# Shaping a minibinder for a bacterial sigma factor

The starting design is a 93-residue helical minibinder that lays its first and fourth helices against an RNA polymerase sigma factor from Bacillaceae.

Target sequence: MDDKDLIKSAKRGDSLAFAMLFKEHYPFLVKYLIKITMNPDIAEDLAQETMMKSIEKIKLYNGKSKFSSWLITIATNLYIDNLRRKKREQNYQLQEQALRKMKWQFESRTEEWNDVMVALGMLSNEIRIPIVLKHYYGYSYEEIADMLQIALGTVKSRIHNGIQSVRKELKSDEEKQANSTKKQTRT

Starting design: PSPAEQLYAVALRMLKVVSPGETSERMWRLYQEAVATKDEEERRAKLREALRLAREALEEAEAEIAAGDRSSRTRQRRRILKLQVRLAEKILA

Structure prediction before any mutation:
Amino acid sequence: MDDKDLIKSAKRGDSLAFAMLFKEHYPFLVKYLIKITMNPDIAEDLAQETMMKSIEKIKLYNGKSKFSSWLITIATNLYIDNLRRKKREQNYQLQEQALRKMKWQFESRTEEWNDVMVALGMLSNEIRIPIVLKHYYGYSYEEIADMLQIALGTVKSRIHNGIQSVRKELKSDEEKQANSTKKQTRT
Amino acid sequence: PSPAEQLYAVALRMLKVVSPGETSERMWRLYQEAVATKDEEERRAKLREALRLAREALEEAEAEIAAGDRSSRTRQRRRILKLQVRLAEKILA
């Protein structure tokens, strides 16, 4: 069944139409949220909140973007709102994220949770989110700027800086592998 | 109804699509009975029973996956049941 027909029915309150839409889009939404949060449990909670919010807001969906893009916008804004409320805790979590990046890498090695994903985990949320939107999901700079409510130049600079940080991290990992060490040095 | 209660109903319909059968039908009937009653204690009792069924089905799906079932259907059923359990716990809290 086409998404357009399901969305029309969902706008009328049809819970079966919502169920069919969410069954199709839920795995995609969770995979996106894992990449931006670097935490599968937070990603599942945000996916749940995103679905609840989309039920509340379905009549505002105008069809100018894909339904998946509309869900991603809701999810991203929910995550950003959470980050803003916890701004003081972010300083402590940045230290925890650095310690946990290597553990996260080992736990997620089977689905391209590899050196690239480790490098993404080292970025701040403000840098990681635009990179994921651009490079994994194909959004334009303009679309990202509108979605995140930030200036176009800020989007471009965050993506540029983030890519350079990822390149540095991948180069460092190559140097470690060239030294042929198998020991884990973790803190 | 709250957004959590609305999504709960949606999750039940998702389960009926992915895993039609006795368990999803029993959970759906319990939900309908809970919605139909004006007695808050009875409503909560019906939702608690549906939660028990969801937890049992979730354990079964997890056991199937641990035993080697890699089918998309079983993974999807597990995911929906986890959602169902979380929503029921939120509503009943």
């Amino acid at each position: 069944m086409d998404d357009k027909d399901l969305i029309k029915s969902a706008k009328r309150g049809d819970s079966l139409a919502f169920a069919m839409l969410f069954k199709e889009h839920y795995p995609f939404l969770v995979k996106y949220l894992i990449k931006i949060t670097m935490n599968p449990d937070i990603a599942e909670d945000l996916a749940q909140e995103t679905m609840m919010k989309s039920i509340e807001k379905i009549k505002l969906y105008n069809g100018k973007s894909k339904f998946s893009s509309w869900l991603i916008t809701i999810a991203t804004n929910l995550y950003i709102d959470n980050l803003r409320r916890k701004k003081r805790e972010q300083n402590y979590q940045l230290q925890e994220q650095a310690l946990r990046k290597m553990k996260w890498q080992f736990e997620s090695r089977t689905e391209e949770w590899n050196d690239v994903m480790v490098a993404l985990g080292m970025l701040s949320n403000e840098i990681r989110i635009p990179i994921v939107l651009k490079h994994y999901y194909g959004y334009s700079y303009e679309e990202i700027a509108d979605m995140l409510q930030i200036a176009l130049g800020t989007v471009k600079s965050r993506i540029h800086n983030g890519i350079q940080s990822v390149r540095k991290e991948l180069k460092s990992d190559e140097e470690k592998q060239a030294n042929s060490t198998k020991k884990q040095t973790r803190t | 109804p709250s957004p959590a209660e609305q999504l709960y109903a949606v999750a039940l319909r998702m389960l009926k699509v992915v895993s039609p059968g006795e368990t999803s039908e029993r959970m759906w009937r319990l939900y309908q009975e809970a919605v139909a009653t004006k007695d808050e204690e009875e409503r909560r009792a019906k939702l608690r029973e549906a939660l028990r069924l969801a937890r049992e089905a979730l354990e079964e799906a997890e056991a199937e996956i641990a035993a080697g079932d890699r089918s998309s259907r079983t993974r999807q059923r597990r995911r929906i049941l986890k959602l169902q359990v979380r929503l029921a716990e939120k509503i009943l809290a």

Every structure and effect on binding described here is a computed estimate, presumably reasonable but not measured.

On the binder's helix 1, Leu7 and Val10 fill a largely hydrophobic patch that includes target Phe18, Ala19, Phe22, Met51, Met52 and Ile55. Farther along, the binder's Arg13 forms a hydrogen bond with target Ser15. On the binder's helix 4, Arg79 leans on target Tyr26, and Arg86 makes a salt bridge with target Asp45.

Each variant is built from and compared with the template, the best design so far. Residues belong to the binder unless identified as the target's.

## Along helix 1

Does predicted binding survive Val10Trp intact? No, it weakens sharply, and the starting design remains the template. Val10 nestles among target Ser15, Phe18, Ala19 and Phe22, whereas the tryptophan variant cannot be placed reliably on the target. A site that fits valine's small side chain probably has no room for a large, rigid indole ring.

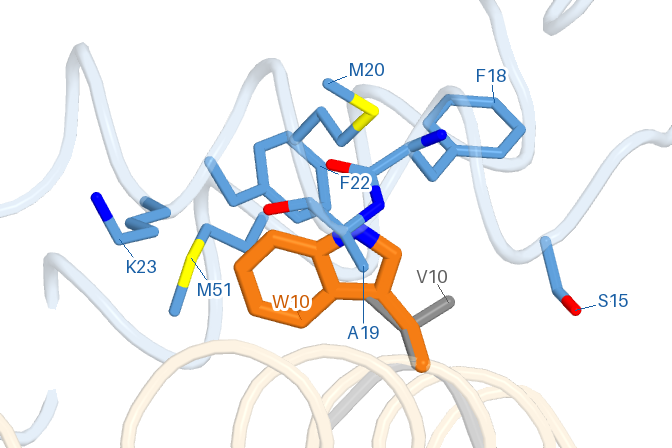
Val10Trp laid onto the earlier design's pose, with the old side chain gray, the new one orange, and target residues including Phe18, Ala19 and Phe22 blue. These views use one predicted model apiece and draw its polar contacts as dashes; the text goes by what most predictions agree on, which may be fewer bonds.

In which direction does Val17Met push modelled binding? Strongly upward, and this variant becomes the template. Valine touches only target Lys23, while methionine keeps that contact and also reaches target Ala19. Its longer, flexible side chain seems to cover nonpolar surface that valine leaves open.

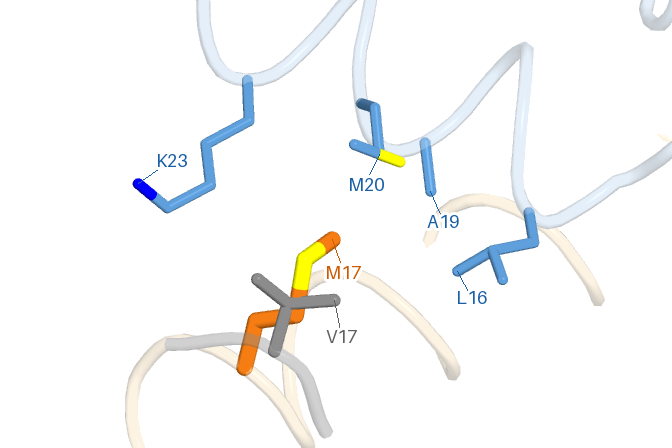
Val17Met beside target Leu16, Ala19, Met20 and Lys23.

Is the Arg13Glu variant a predicted improvement over the template? No, it is a step backward, so arginine stays. Glutamate still rests against target Ser15 and Leu16, but the hydrogen bond to that serine disappears. The edit also shortens the side chain and reverses its charge, so reach and charge may matter alongside the bond.

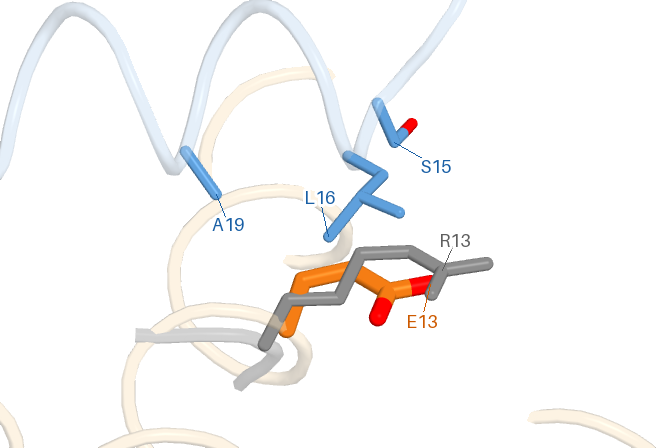
Arg13Glu beside target Ser15, Leu16 and Ala19.

Does computed binding hold up under Arg13Phe+Ile65Leu? No, it falls steeply, and neither edit is kept. Phe13 lies against target Ser15, Leu16 and Ala19, but its ring cannot replace arginine's hydrogen bond, and the binder shifts on the target. Position 65, on helix 3, has no stable target contact before or after. That makes position 13 the likelier cause, although an indirect effect of Leu65 remains possible.

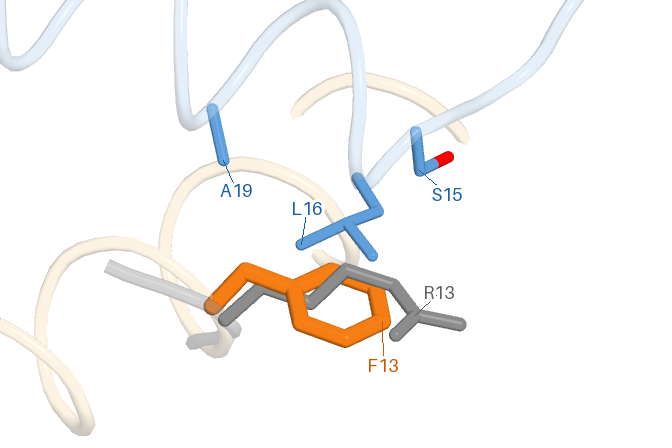
Arg13Phe with target Ser15, Leu16 and Ala19.

## The face of helix 4

Which way does Arg79Leu move predicted binding? Upward, and Leu79 joins Met17 in the template. Where arginine meets only target Tyr26, leucine fits against target Tyr26, Pro27, Val30 and Glu44. A compact hydrocarbon side chain plausibly suits this mostly nonpolar patch better than a charged one.

Contacts change elsewhere too. Met14 reaches target Tyr26, Ile65 meets target Ser108, and Arg75 forms a hydrogen bond to the backbone of target Glu107, while Leu83 lets go of target Met51.

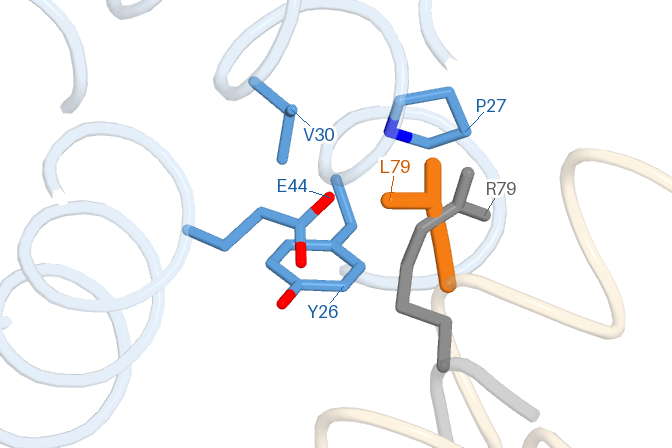
Arg79Leu among target Tyr26, Pro27, Val30 and Glu44.

Is Leu83Phe+Arg86Ala expected to bind better than the template? No, it is a long step backward and is discarded. Leu83 lies against target Tyr26 and Gln48; phenylalanine keeps the glutamine but trades the tyrosine for target Met51. Ala86 gives up the salt bridge to target Asp45 without replacing it, and Met14 also loses target Tyr26. Extra bulk at 83, the missing polar contact at 86, or both could be responsible.

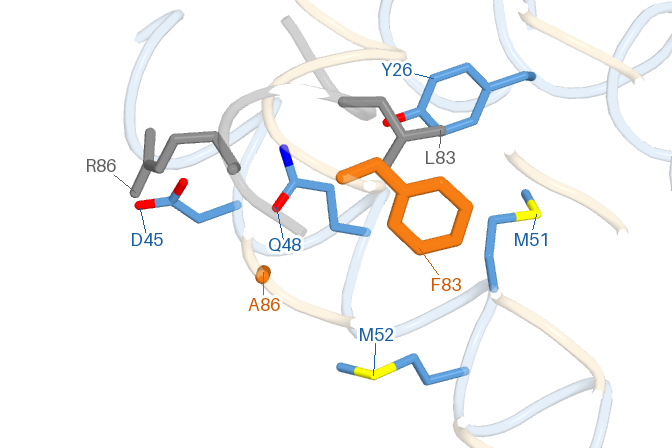
Leu83Phe+Arg86Ala with target Tyr26, Asp45, Gln48 and Met51.

## Near the starts of helices 1 and 4

Does modelled binding come through Pro3Phe intact? No, it weakens greatly, so proline stays. At the tip of helix 1, Pro3 sits against target Met52 and Glu56, but with phenylalanine no dependable bound arrangement emerges. Proline is compact and often fits well in a helix's first turn, so the larger aromatic side chain may disturb either the contact or the local shape.

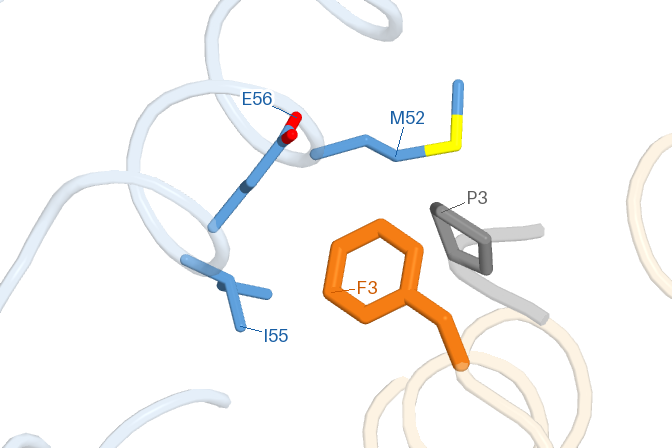
Pro3Phe near target Met52, Ile55 and Glu56.

In which direction does Gln76Glu push predicted binding? Nowhere much, and the template is unchanged. On helix 4, Gln76 touches target Pro27 and donates a hydrogen bond to the backbone of target Lys23. Glutamate stays against the proline and forms a salt bridge with the lysine instead, while Arg78 loses contact with target Arg109. One polar interaction appears to substitute about evenly for the other.

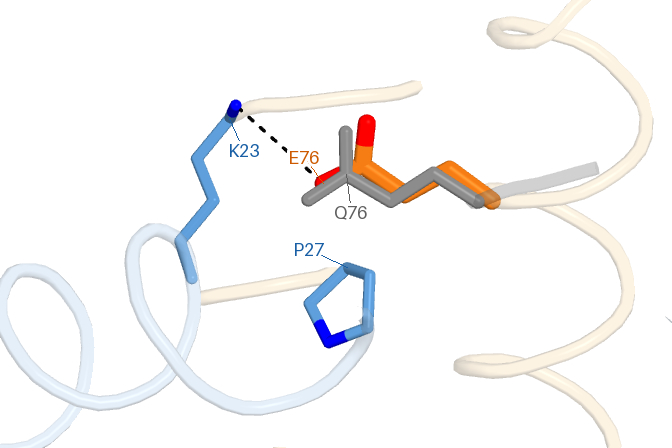
Gln76Glu beside target Lys23 and Pro27.

Does Ala61Val+Gln76Ser improve on the template's computed binding? No, it is on par, and neither edit is adopted. Position 61, on helix 3, makes no lasting target contact with either side chain. Ser76 loses glutamine's contacts, Ile65 parts from target Ser108, and Arg78 parts from target Arg109. These contacts probably contribute little, unless Val61 somehow compensates.

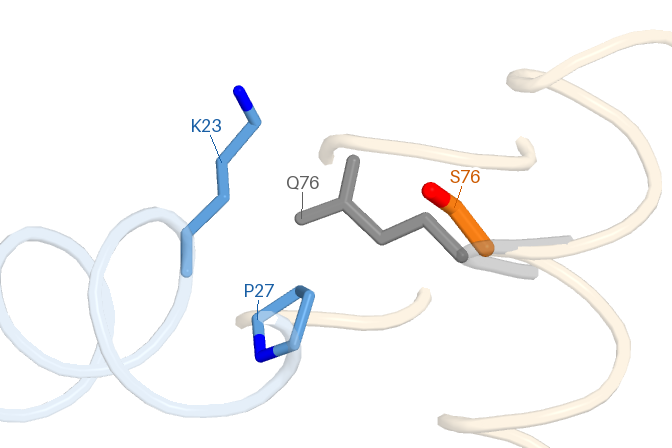
Gln76Ser beside target Lys23 and Pro27.

Does predicted binding withstand Leu7Ile? No, it drops sharply, and the edit is rejected. Leu7 touches target Phe22, Met51, Met52 and Ile55, whereas isoleucine retains only target Met52 and Ile55. Contacts slip elsewhere as well, including that of Pro3 with target Glu56. The two side chains are the same size, so shape is the likely issue: isoleucine branches right beside the backbone, which may change how helix 1 seats.

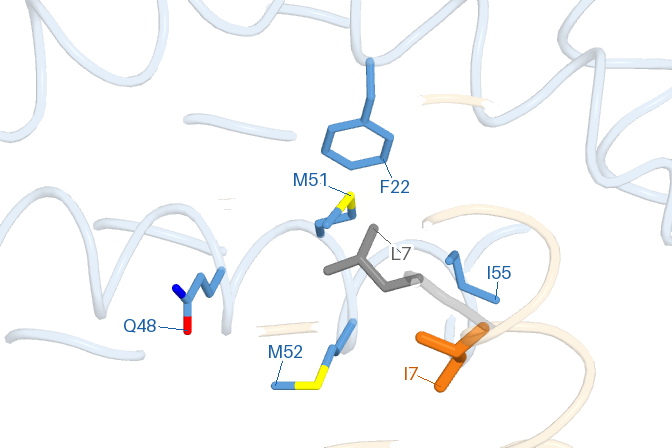
Leu7Ile among target Phe22, Met51, Met52 and Ile55.

## Helix 4 and the rim of the site

Where does Leu79Asn send modelled binding? Far downward, so leucine stays. Asparagine only grazes target Glu44 and abandons target Tyr26, Pro27 and Val30. On helix 1, Pro3, Arg13 and Met14 also lose contacts. Since leucine outperforms both a charged and a neutral polar residue here, this patch appears to reward hydrophobic packing.

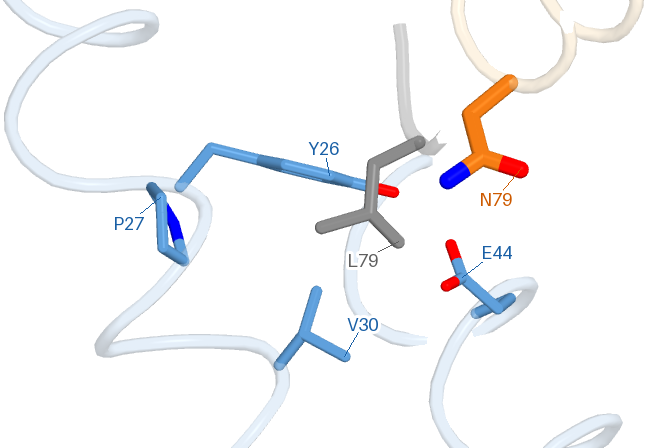
Leu79Asn among target Tyr26, Pro27, Val30 and Glu44.

Is Arg75Tyr a predicted improvement over the template? No, the two are about level, and arginine is retained. Arg75 bonds to the backbone of target Glu107 and forms a salt bridge with target Glu111. Tyrosine instead lies against target Arg109 and Thr110, while Arg78 loses target Arg109. Either the new packing offsets the lost polar contacts or neither matters much.

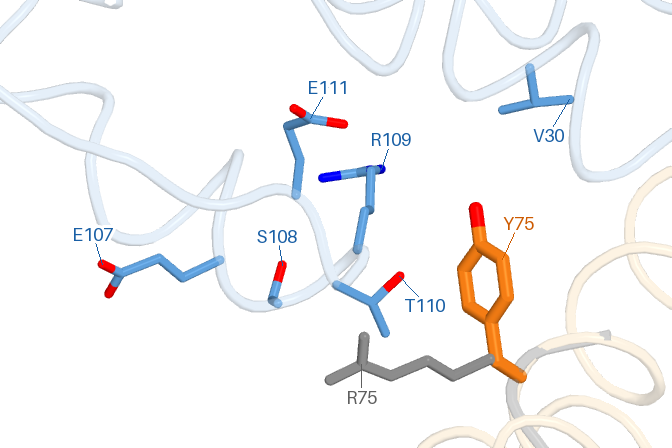
Arg75Tyr near target Glu107, Arg109, Thr110 and Glu111.

Does computed binding survive Arg75His? Yes, essentially intact, though with no gain to change the template. Histidine gives up the same polar contacts and touches only target Arg109, which Arg78 again releases. With so little replacing them, arginine's hydrogen bond and salt bridge look dispensable, perhaps because water competes for such groups at an interface's edge.

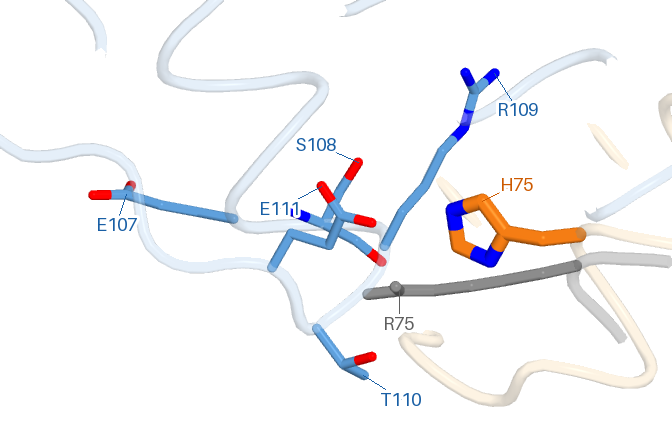
Arg75His beside the target stretch from Glu107 to Glu111.

In which direction does Gln76Ser+Leu83Gln push predicted binding? Steeply downward, and both edits are dropped. Ser76 again loses touch with the target. Gln83 stays against target Gln48 and adds a hydrogen bond to it involving the backbone, but loses target Tyr26. A new salt bridge from Lys82 to target Asp41 does not rescue the variant. Because Ser76 is tolerated alongside Val61, suspicion falls on the polar side chain at 83, although that edit is not tested alone.

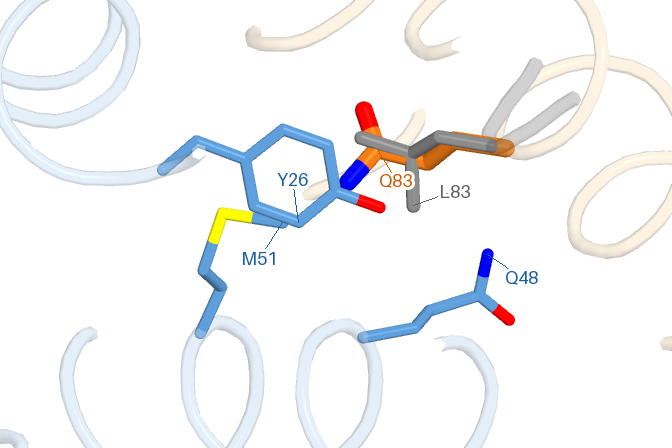
Leu83Gln with target Tyr26, Gln48 and Met51.

## Across both contact helices

Is Gln6Asn+Arg13Gln expected to bind better than the template? No, much worse, and the template stands. Gln6 only brushes target Ile55, and the shorter asparagine loses even that. Gln13 keeps the hydrogen bond to target Ser15 and the contact with target Leu16, but no longer packs closely against target Ser15 or Ala19. The edits cannot be separated, yet the result suggests that arginine supplies more than a hydrogen bond.

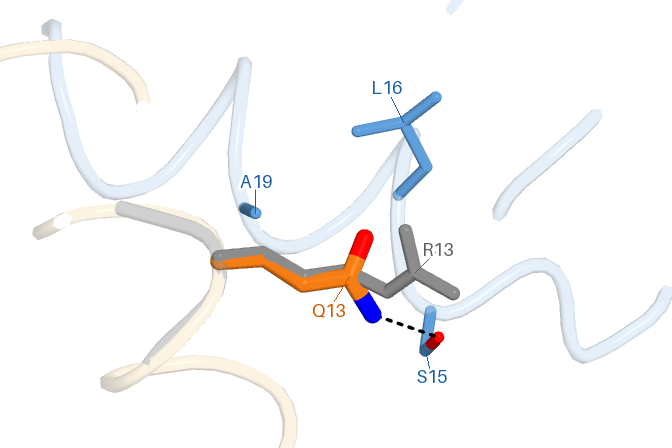
Arg13Gln beside target Ser15, Leu16 and Ala19.

Does modelled binding survive Leu7Ala+Arg86Asn intact? Yes, and it improves, so both edits enter the template. Ala7 only skims target Met51, Met52 and Ile55, while Asn86 exchanges the salt bridge with target Asp45 for a hydrogen bond to target Gln48. Val10 leaves target Phe22 and gains target Met51 and Ile55, Leu83 regains target Met51, and Pro3 comes away from target Met52 and Glu56.

One reading is that a small, helix-friendly alanine lets the binder settle differently, with other residues covering part of the surface that leucine held. Isoleucine, bulky near the backbone, may not allow this. The gain could equally come from Asn86, so the credit belongs to the pair.

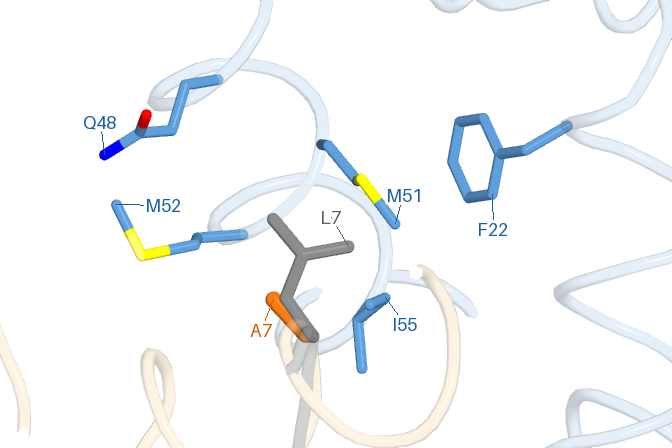
Leu7Ala among target Phe22, Met51, Met52 and Ile55.

## The rim near target Thr110

Which way does Arg75Gln move predicted binding? It stays about where it is, and the edit is not carried forward. In the current template, Arg75 simply rests on target Thr110. Glutamine touches target Arg109 and Thr110 and forms hydrogen bonds with that threonine and the backbone of target Ser108. Arg70 also gains a bond to the backbone of target Glu107. The richer network brings no clear benefit, so contacts alone do not explain the result.

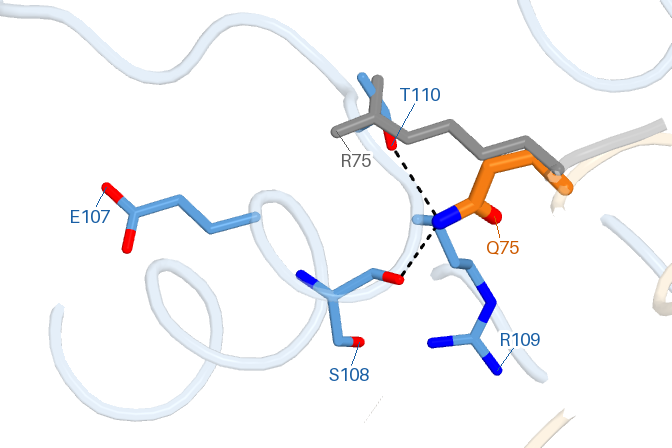
Arg75Gln with target Glu107, Ser108, Arg109 and Thr110.

Is Arg75Ser an improvement in computed binding? No, it is on par, and the template keeps arginine. Serine makes only glancing contact with target Arg109 and Thr110. That so small a side chain does about as well suggests that position 75 bears little of the load.

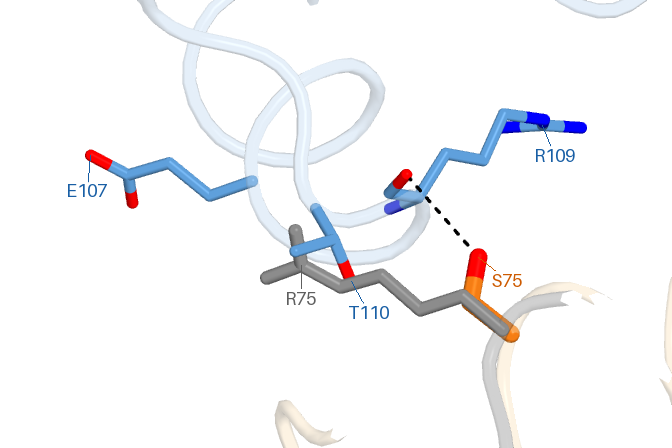
Arg75Ser near target Glu107, Arg109 and Thr110.

## The interface as a whole

The best design overall carries Leu7Ala+Val17Met+Arg79Leu+Arg86Asn. Its interface is modelled with confidence, and its predicted binding is far better than that of the starting design.

Final design: PSPAEQAYAVALRMLKMVSPGETSERMWRLYQEAVATKDEEERRAKLREALRLAREALEEAEAEIAAGDRSSRTRQRRLILKLQVNLAEKILA

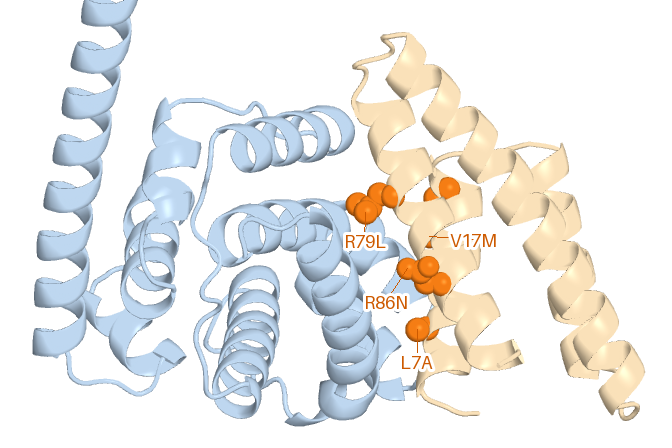
The final complex, with the target pale blue, the binder pale orange, and side chains that differ from the start as orange spheres.

The predictions favor well-fitted hydrophobic side chains on helices 1 and 4. The clearest preferences are a long, flexible methionine at 17, spanning target Ala19, Met20 and Lys23, and leucine at 79, against target Tyr26, Pro27 and Val30. They also favor keeping a compact valine at 10 and arginine at 13, which combines packing with a hydrogen bond to target Ser15. Leucine at 83, and alanine at 7 together with asparagine at 86, have support only from paired edits.

The changes to avoid, by these predictions, are large aromatic rings at 3 and 10, isoleucine at 7, a polar residue at 79 and glutamate at 13. Other replacements at 13, and phenylalanine or glutamine at 83, are also suspect. Positions 75 and 76 accept varied side chains with little change, so the modelled target appears to reward a close fit on its nonpolar patches more than extra polar bonds at the rim.